Interviewer: What is the target?

Designer: It is a DUF4168 domain-containing protein from Cytophagales, and the site lies on its helices. All structures and outcomes here are computed predictions, not measurements.

Interviewer: The target sequence is: MKKIFTTILLFITLFCAQAADGSLEALKAKATEETRVLVQKLGLNEIEYIKIKSFVYNKLVAIKEANEMYANEPEMRTKKLQAIEEEFNKNLVATLTPKQQQNYLALSNK

The starting nanobody is: QVQLVESGGGLVQPGRSLRLSCAASGYIFSFAIMAWYRQAPGKQRELVASITSQGNALYADSVKGRFTISRDNGKNTVYLQMNSLKPEDTAVYYCNVEDEEYWGQGTQVTVSS

In silico complex, binder last:
């Protein structure tokens, strides 16, 4: 189970690494949109929504910073981005019920 | 319900500092993204800074390097330290939970020589 979750989480994080660049307003809007998708896919309640939106926004900020800091160091940028996605996935999974975790796994298998 | 009360505004000379506080009530404070907005006369309200539940902050370009947002979950309080104030920073400052439905009354900051 942990091995399967790790593999699936890495797949999802690779697809979510696009274009987290922009202004404060743009990052806020993107975090809201990504979290709204998770609400629809996972059936998040209000408390889960609040927590997960904070995790999504934190991830987007970290990605922006990593892209800026390692603009000329693609290997270090890739390693940092992978670490950011792994931390996000740990925080997300820790917030989800077992049924929600199964639904999250299913998103990556499509 | 969340209640938000801003304080710490005032009239200051350019180059001076102010520290705004926002007292929040409600069980969601420690989970939520907290933010400071400002609205100058005749302008739309703009996002100035935000801070995640994990303590990571992001700033508008116009205040980056001069303003610092912080939070104290033990006191249910978010702060905005405003250094090197400019006349362009003159506005009513509001704190907000990042769903935009919970607003305080705001606190006036005026930067004038």

Numbering is sequential along each chain. What do the binder mutations I28F in the CDR1 loop and T52V in CDR2 do?

Designer: The starting design has no reliable pose, so its contacts are unknown. The mutant ranks worse and is just as unsettled. The start remains the parent, the best design so far.

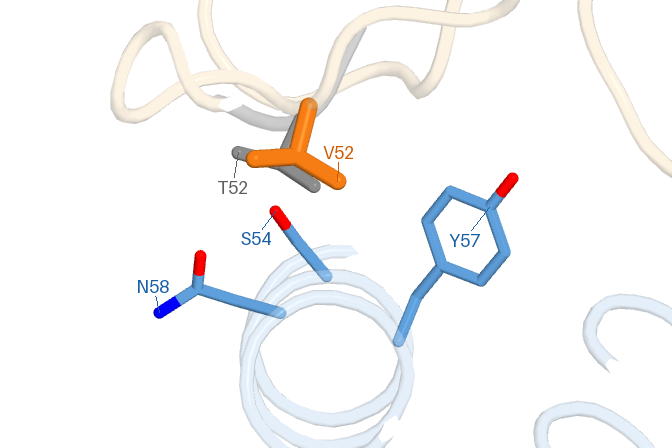
T52V near target S54, Y57 and N58, with the old side chain gray, the new one orange and target residues blue. In every panel, a dashed line is a polar contact in that particular model; the text counts only contacts that most of the models share.

Interviewer: What about Q54G with N56F, in CDR2?

Designer: Neither original residue has a known partner. The calculation disfavors the pair, and no trustworthy pose emerges to explain why.

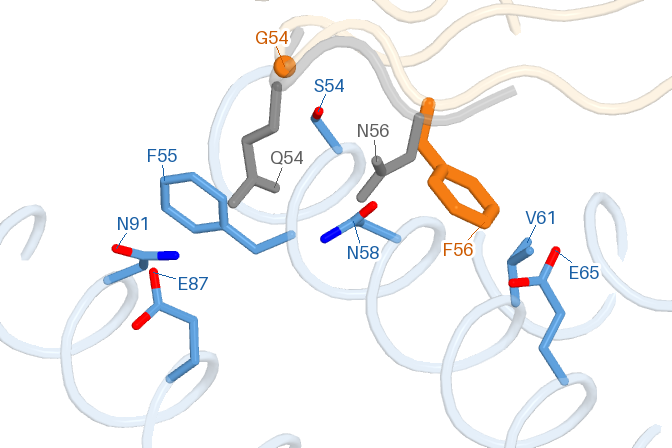
N56F and Q54G near target N58, V61 and E87.

Interviewer: And N56R alone?

Designer: Again, N56 has no contacts to go by. Predicted binding is far stronger, and this becomes the parent. The binder now settles, with R56 lying against target N58, V61 and A62, hydrogen-bonding to N58 and forming a salt bridge with E65. Arginine probably suits this patch because its long stem covers nonpolar surface while its positive tip reaches the acid.

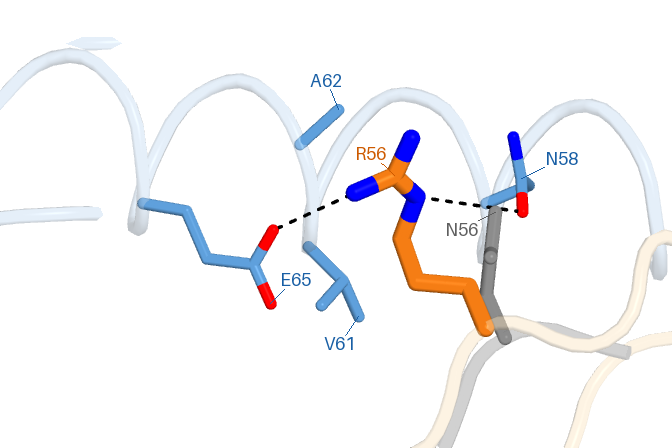
N56R with target N58, V61, A62 and E65.

Interviewer: How does D99T in CDR3 fare?

Designer: D99 has no consistent partner in this parent. The mutant ranks worse, although T99 rests against target I50 and K53. Losing a negative charge near that lysine may outweigh the added packing.

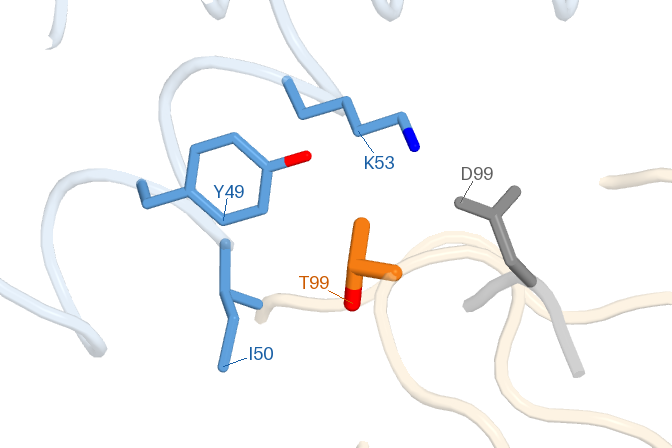
D99T near target Y49, I50 and K53, with the old binder overlaid on the new pose.

Interviewer: What happens with Q54N?

Designer: Binder Q54 sits against target F55 and N58 and hydrogen-bonds to N58 and E87. The mutation is predicted to destabilize the complex greatly, and the pose becomes uncertain. Asparagine keeps the amide but is one carbon shorter, probably too short to reach both hydrogen-bond partners.

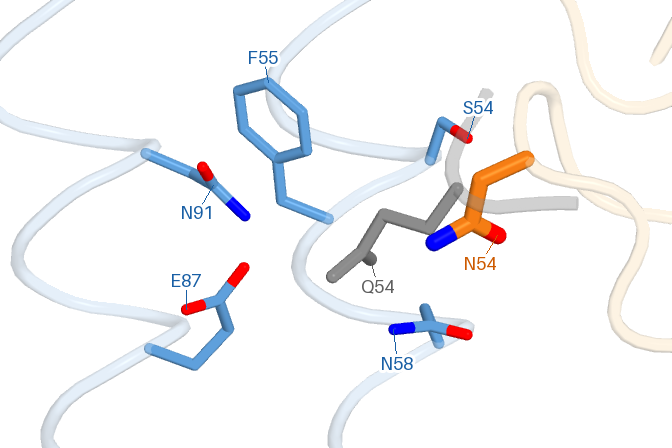
Q54N near target F55, N58 and E87.

Interviewer: And Q54G by itself?

Designer: It removes the side chain making those same contacts. This ranks far worse, with no dependable pose, plausibly because glycine replaces neither the packing nor the hydrogen bonds.

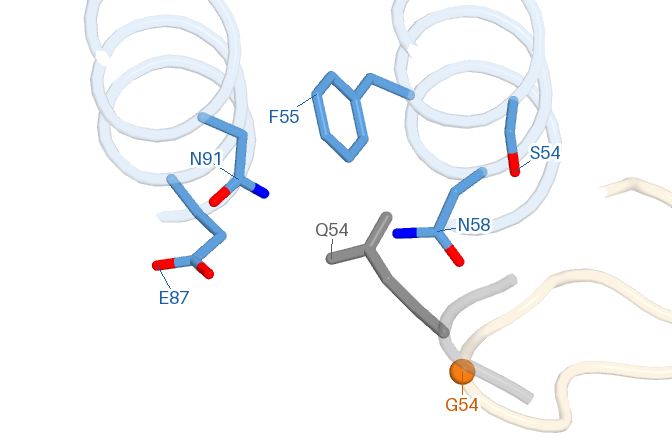
Q54G near target F55, N58 and E87.

Interviewer: Suppose Q54S comes with A32L in CDR1?

Designer: Besides glutamine's contacts, this involves A32, which grazes target I50 and S54. Predicted binding is far weaker, and the binder cannot be placed reliably. Serine is probably too short as well, though leucine may also crowd the helix.

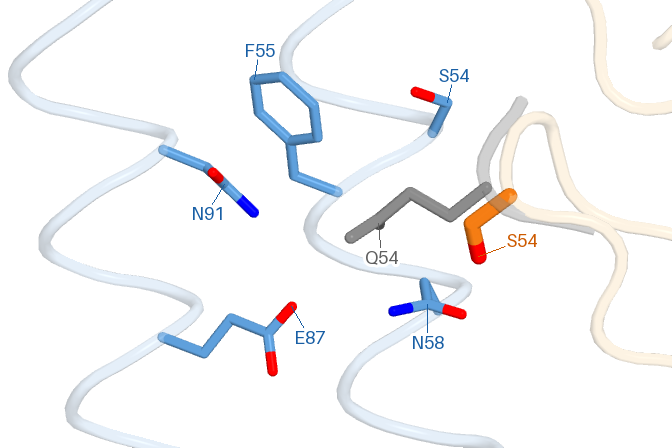
Q54S near target F55, N58 and E87.

Interviewer: What does F31I do in CDR1?

Designer: F31 leans on target I47 and K51. The calculation favors the mutation, so it is carried forward. I31 contacts target I50 and K51, while binder I28 loses touch with I50. The compact, branched side chain may fit this patch better than a ring.

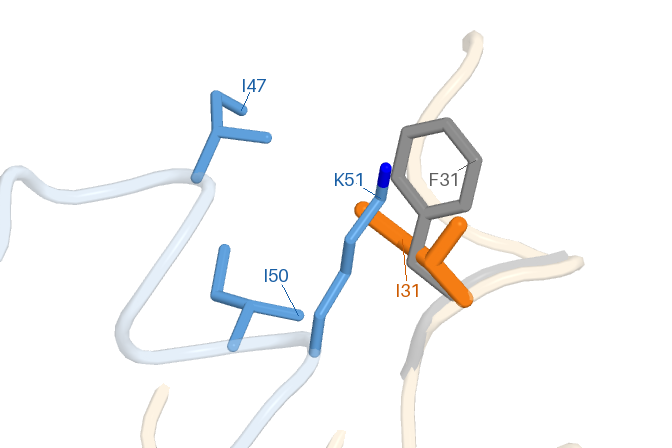
F31I with target I47, I50 and K51.

Interviewer: How about Y27L with I31Y, both in CDR1?

Designer: Y27 covers target I47, and I31 meets I50 and K51. The pair ranks worse. L27 finds no lasting partner, and Y31 shifts to target K51 and F55. Binder T52 gains contact with target V61, but binder S53 loses its backbone hydrogen bond to target S54, and binder Q54 leaves F55. Either mutation could be responsible.

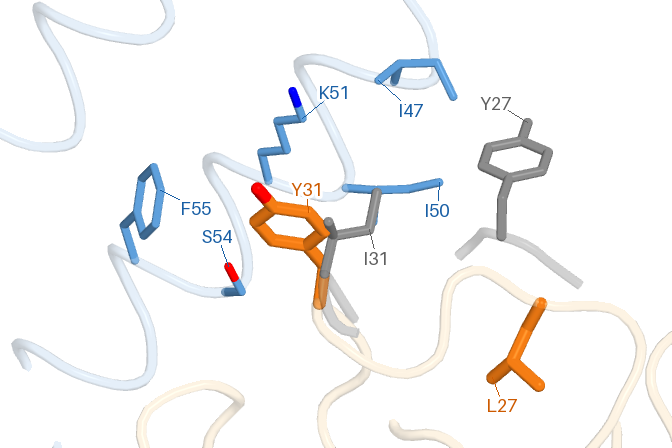
I31Y and Y27L near target I47, I50, K51 and F55.

Interviewer: And I33W, in the same loop?

Designer: I33 nestles against target K53, S54 and Y57. Tryptophan is strongly disfavored by the calculation. It keeps Y57 and reaches target K28 but gives up K53 and S54, while binder I28 regains target I50. The ring is probably too bulky for isoleucine's place.

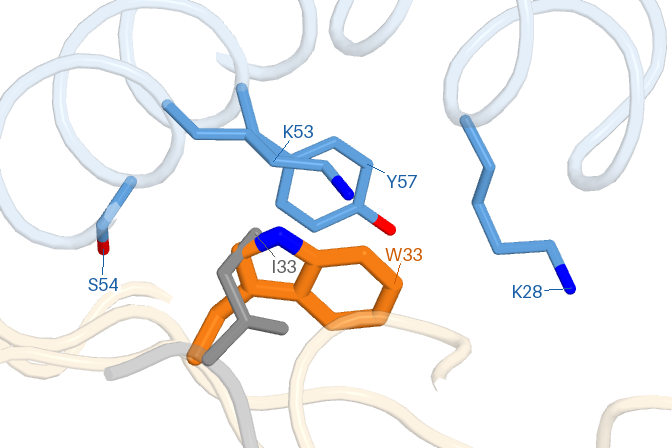
I33W with target K28, K53, S54 and Y57.

Interviewer: What if I31Y is paired with D99Q?

Designer: I31 touches target I50 and K51, and in this parent D99 meets target Y49 and forms a salt bridge with K53. Predicted binding is weaker. Q99 contacts target I50 and K53 and hydrogen-bonds to the I50 backbone, but the salt bridge is gone. Y31 meets target K51 and F55 and makes a backbone hydrogen bond with S54. Binder S53 and Q54 lose the same contacts as in the other tyrosine mutant, suggesting that Y31 competes with them, though its effect is not isolated.

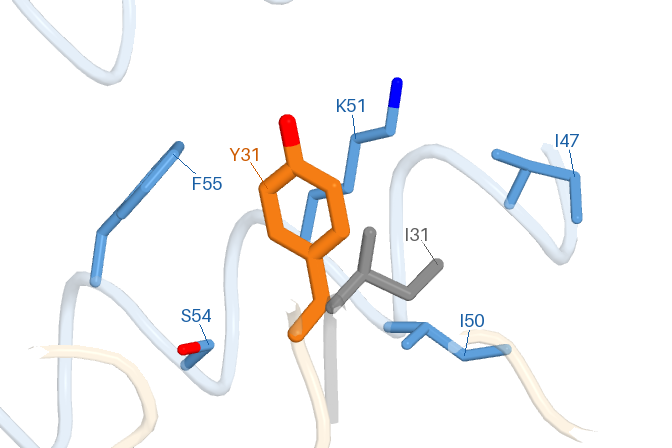
I31Y with target K51, S54 and F55.

Interviewer: What comes of F29I in CDR1 with R56N?

Designer: F29 has no regular target contact, whereas R56 spans target N58, V61, A62 and E65. This mutant ranks far worse. I29 also lacks a partner, N56 keeps only V61, and binder Y27 loses target I47. Given the earlier N56R result, removing arginine is the likely cause.

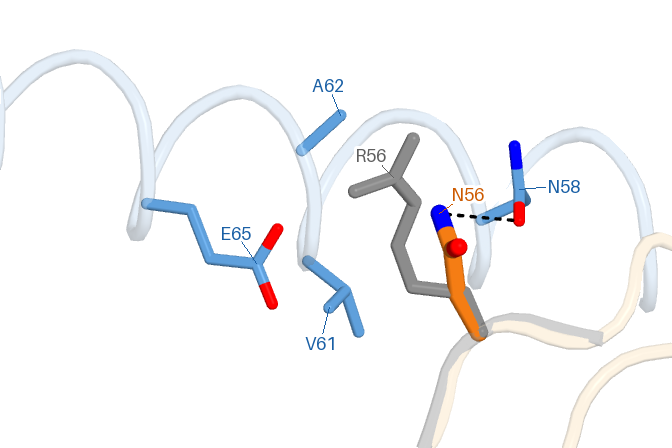
R56N with target N58, V61, A62 and E65.

Interviewer: And A57K, next door in CDR2?

Designer: A57 only brushes target V61 and E65. Predicted binding is about the same, so the parent stays. Lysine hardly reaches them either. Elsewhere, binder D99 gains a hydrogen bond to target Y49, and binder L58 loses target L27.

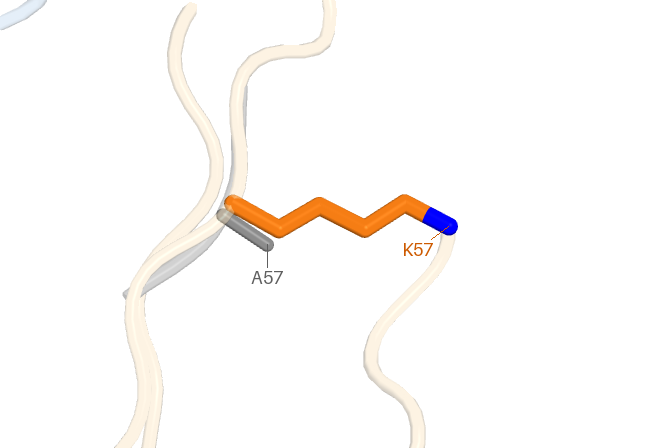
A57K, with no target residue close enough to draw.

Interviewer: What about A57F?

Designer: It replaces the same lightly touching alanine, and the ranking is essentially unchanged, so the parent stays again. F57 skims target V61, and binder I28 picks up target I50. Position 57 seems too peripheral to matter much.

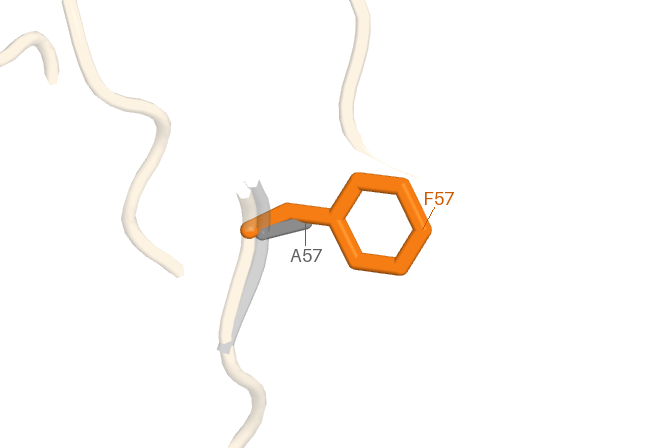
A57F, with no target residue near enough to show.

Interviewer: How do T52S and the CDR3 mutation E98D fare together?

Designer: T52 touches target Y57 and N58, hydrogen-bonding to the latter, and E98 forms a salt bridge with target K28. The pair is predicted to stabilize the complex, and both are kept. S52 retains its contact and bond with N58 but releases Y57, while D98 pairs with target K53 instead. That salt bridge may be better placed, but neither mutation can be credited alone.

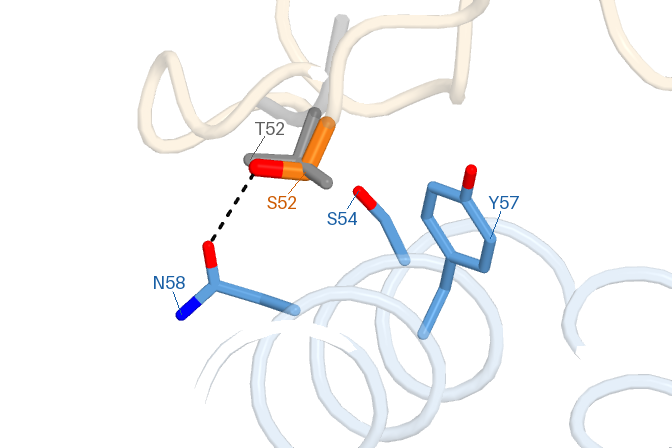
T52S with target S54, Y57 and N58.

Interviewer: What about S52T with Q54E?

Designer: Both original residues hydrogen-bond to target N58, and Q54 also bonds to E87 and touches F55. The calculation disfavors this mutant. T52 keeps N58 and regains Y57. E54 still lies against F55 and N58, but hydrogen-bonds to target S54 instead. Binder D98 adds a backbone hydrogen bond with target K53, and binder L58 loses target K64. Repulsion between E54 and target E87 is plausible, though threonine may contribute.

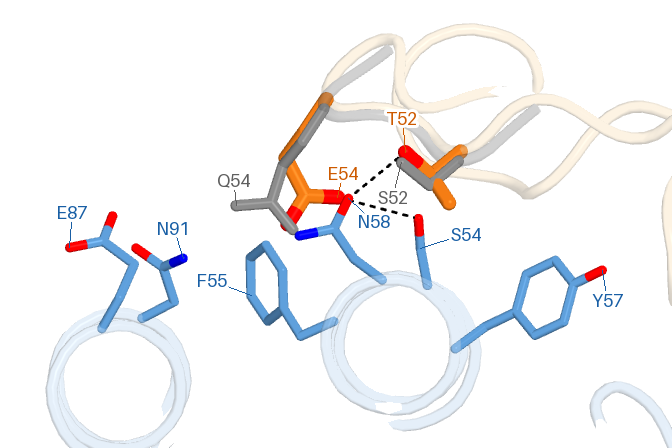
Q54E and S52T near target S54, Y57, N58 and E87.

Interviewer: And I33F?

Designer: I33 still rests on target K53, S54 and Y57. Predicted binding is far weaker. F33 keeps those partners and adds a backbone hydrogen bond with S54, so the contacts do not explain the drop. As with tryptophan, a ring may fit poorly here.

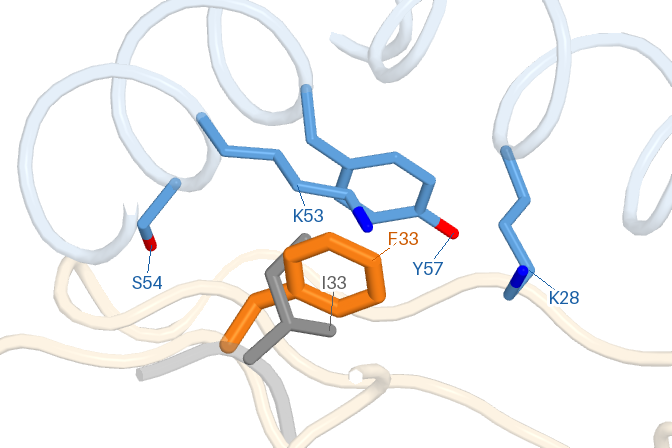
I33F with target K53, S54 and Y57.

Interviewer: Which design is best overall?

Designer: The one carrying F31I, T52S, N56R and E98D. It ranks far better than the start and has a confidently predicted interface.

Its sequence is: QVQLVESGGGLVQPGRSLRLSCAASGYIFSIAIMAWYRQAPGKQRELVASISSQGRALYADSVKGRFTISRDNGKNTVYLQMNSLKPEDTAVYYCNVDDEEYWGQGTQVTVSS

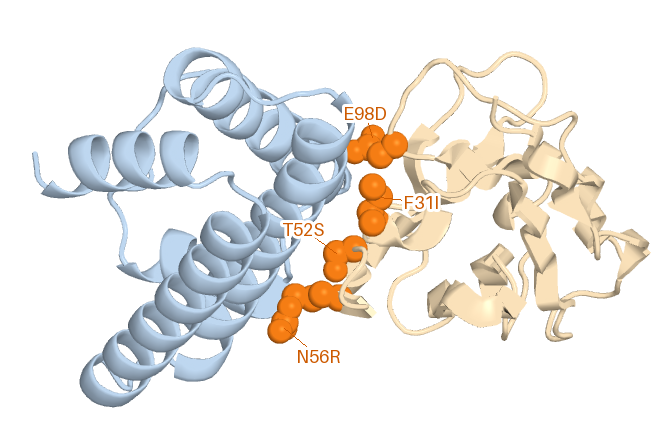
The final complex, with the target pale blue, the binder pale orange and side chains that differ from the start as orange spheres.

Interviewer: What does this target want from a binder?

Designer: The predictions favor long polar side chains in CDR2: arginine at 56 to cross target V61 and reach E65, and glutamine at 54 to link target N58 and E87. In CDR1 they favor isoleucine at 31 and 33, along the target helix from I50 to Y57. Serine at 52 and aspartate at 98 are favored together, engaging target N58 and K53.

Other modelled contacts support these. Binder Y27 covers target I47, and binder S50 and S53 hydrogen-bond to target Y57 and S54. Binder Y37, L47 and L58 meet the target helix bearing L24, L27 and K28.

The predictions argue against shortening 54, losing arginine at 56 or putting a large ring at 33. Less firmly, they discourage an acid at 54, an aromatic at 31 and removing the charge at 99.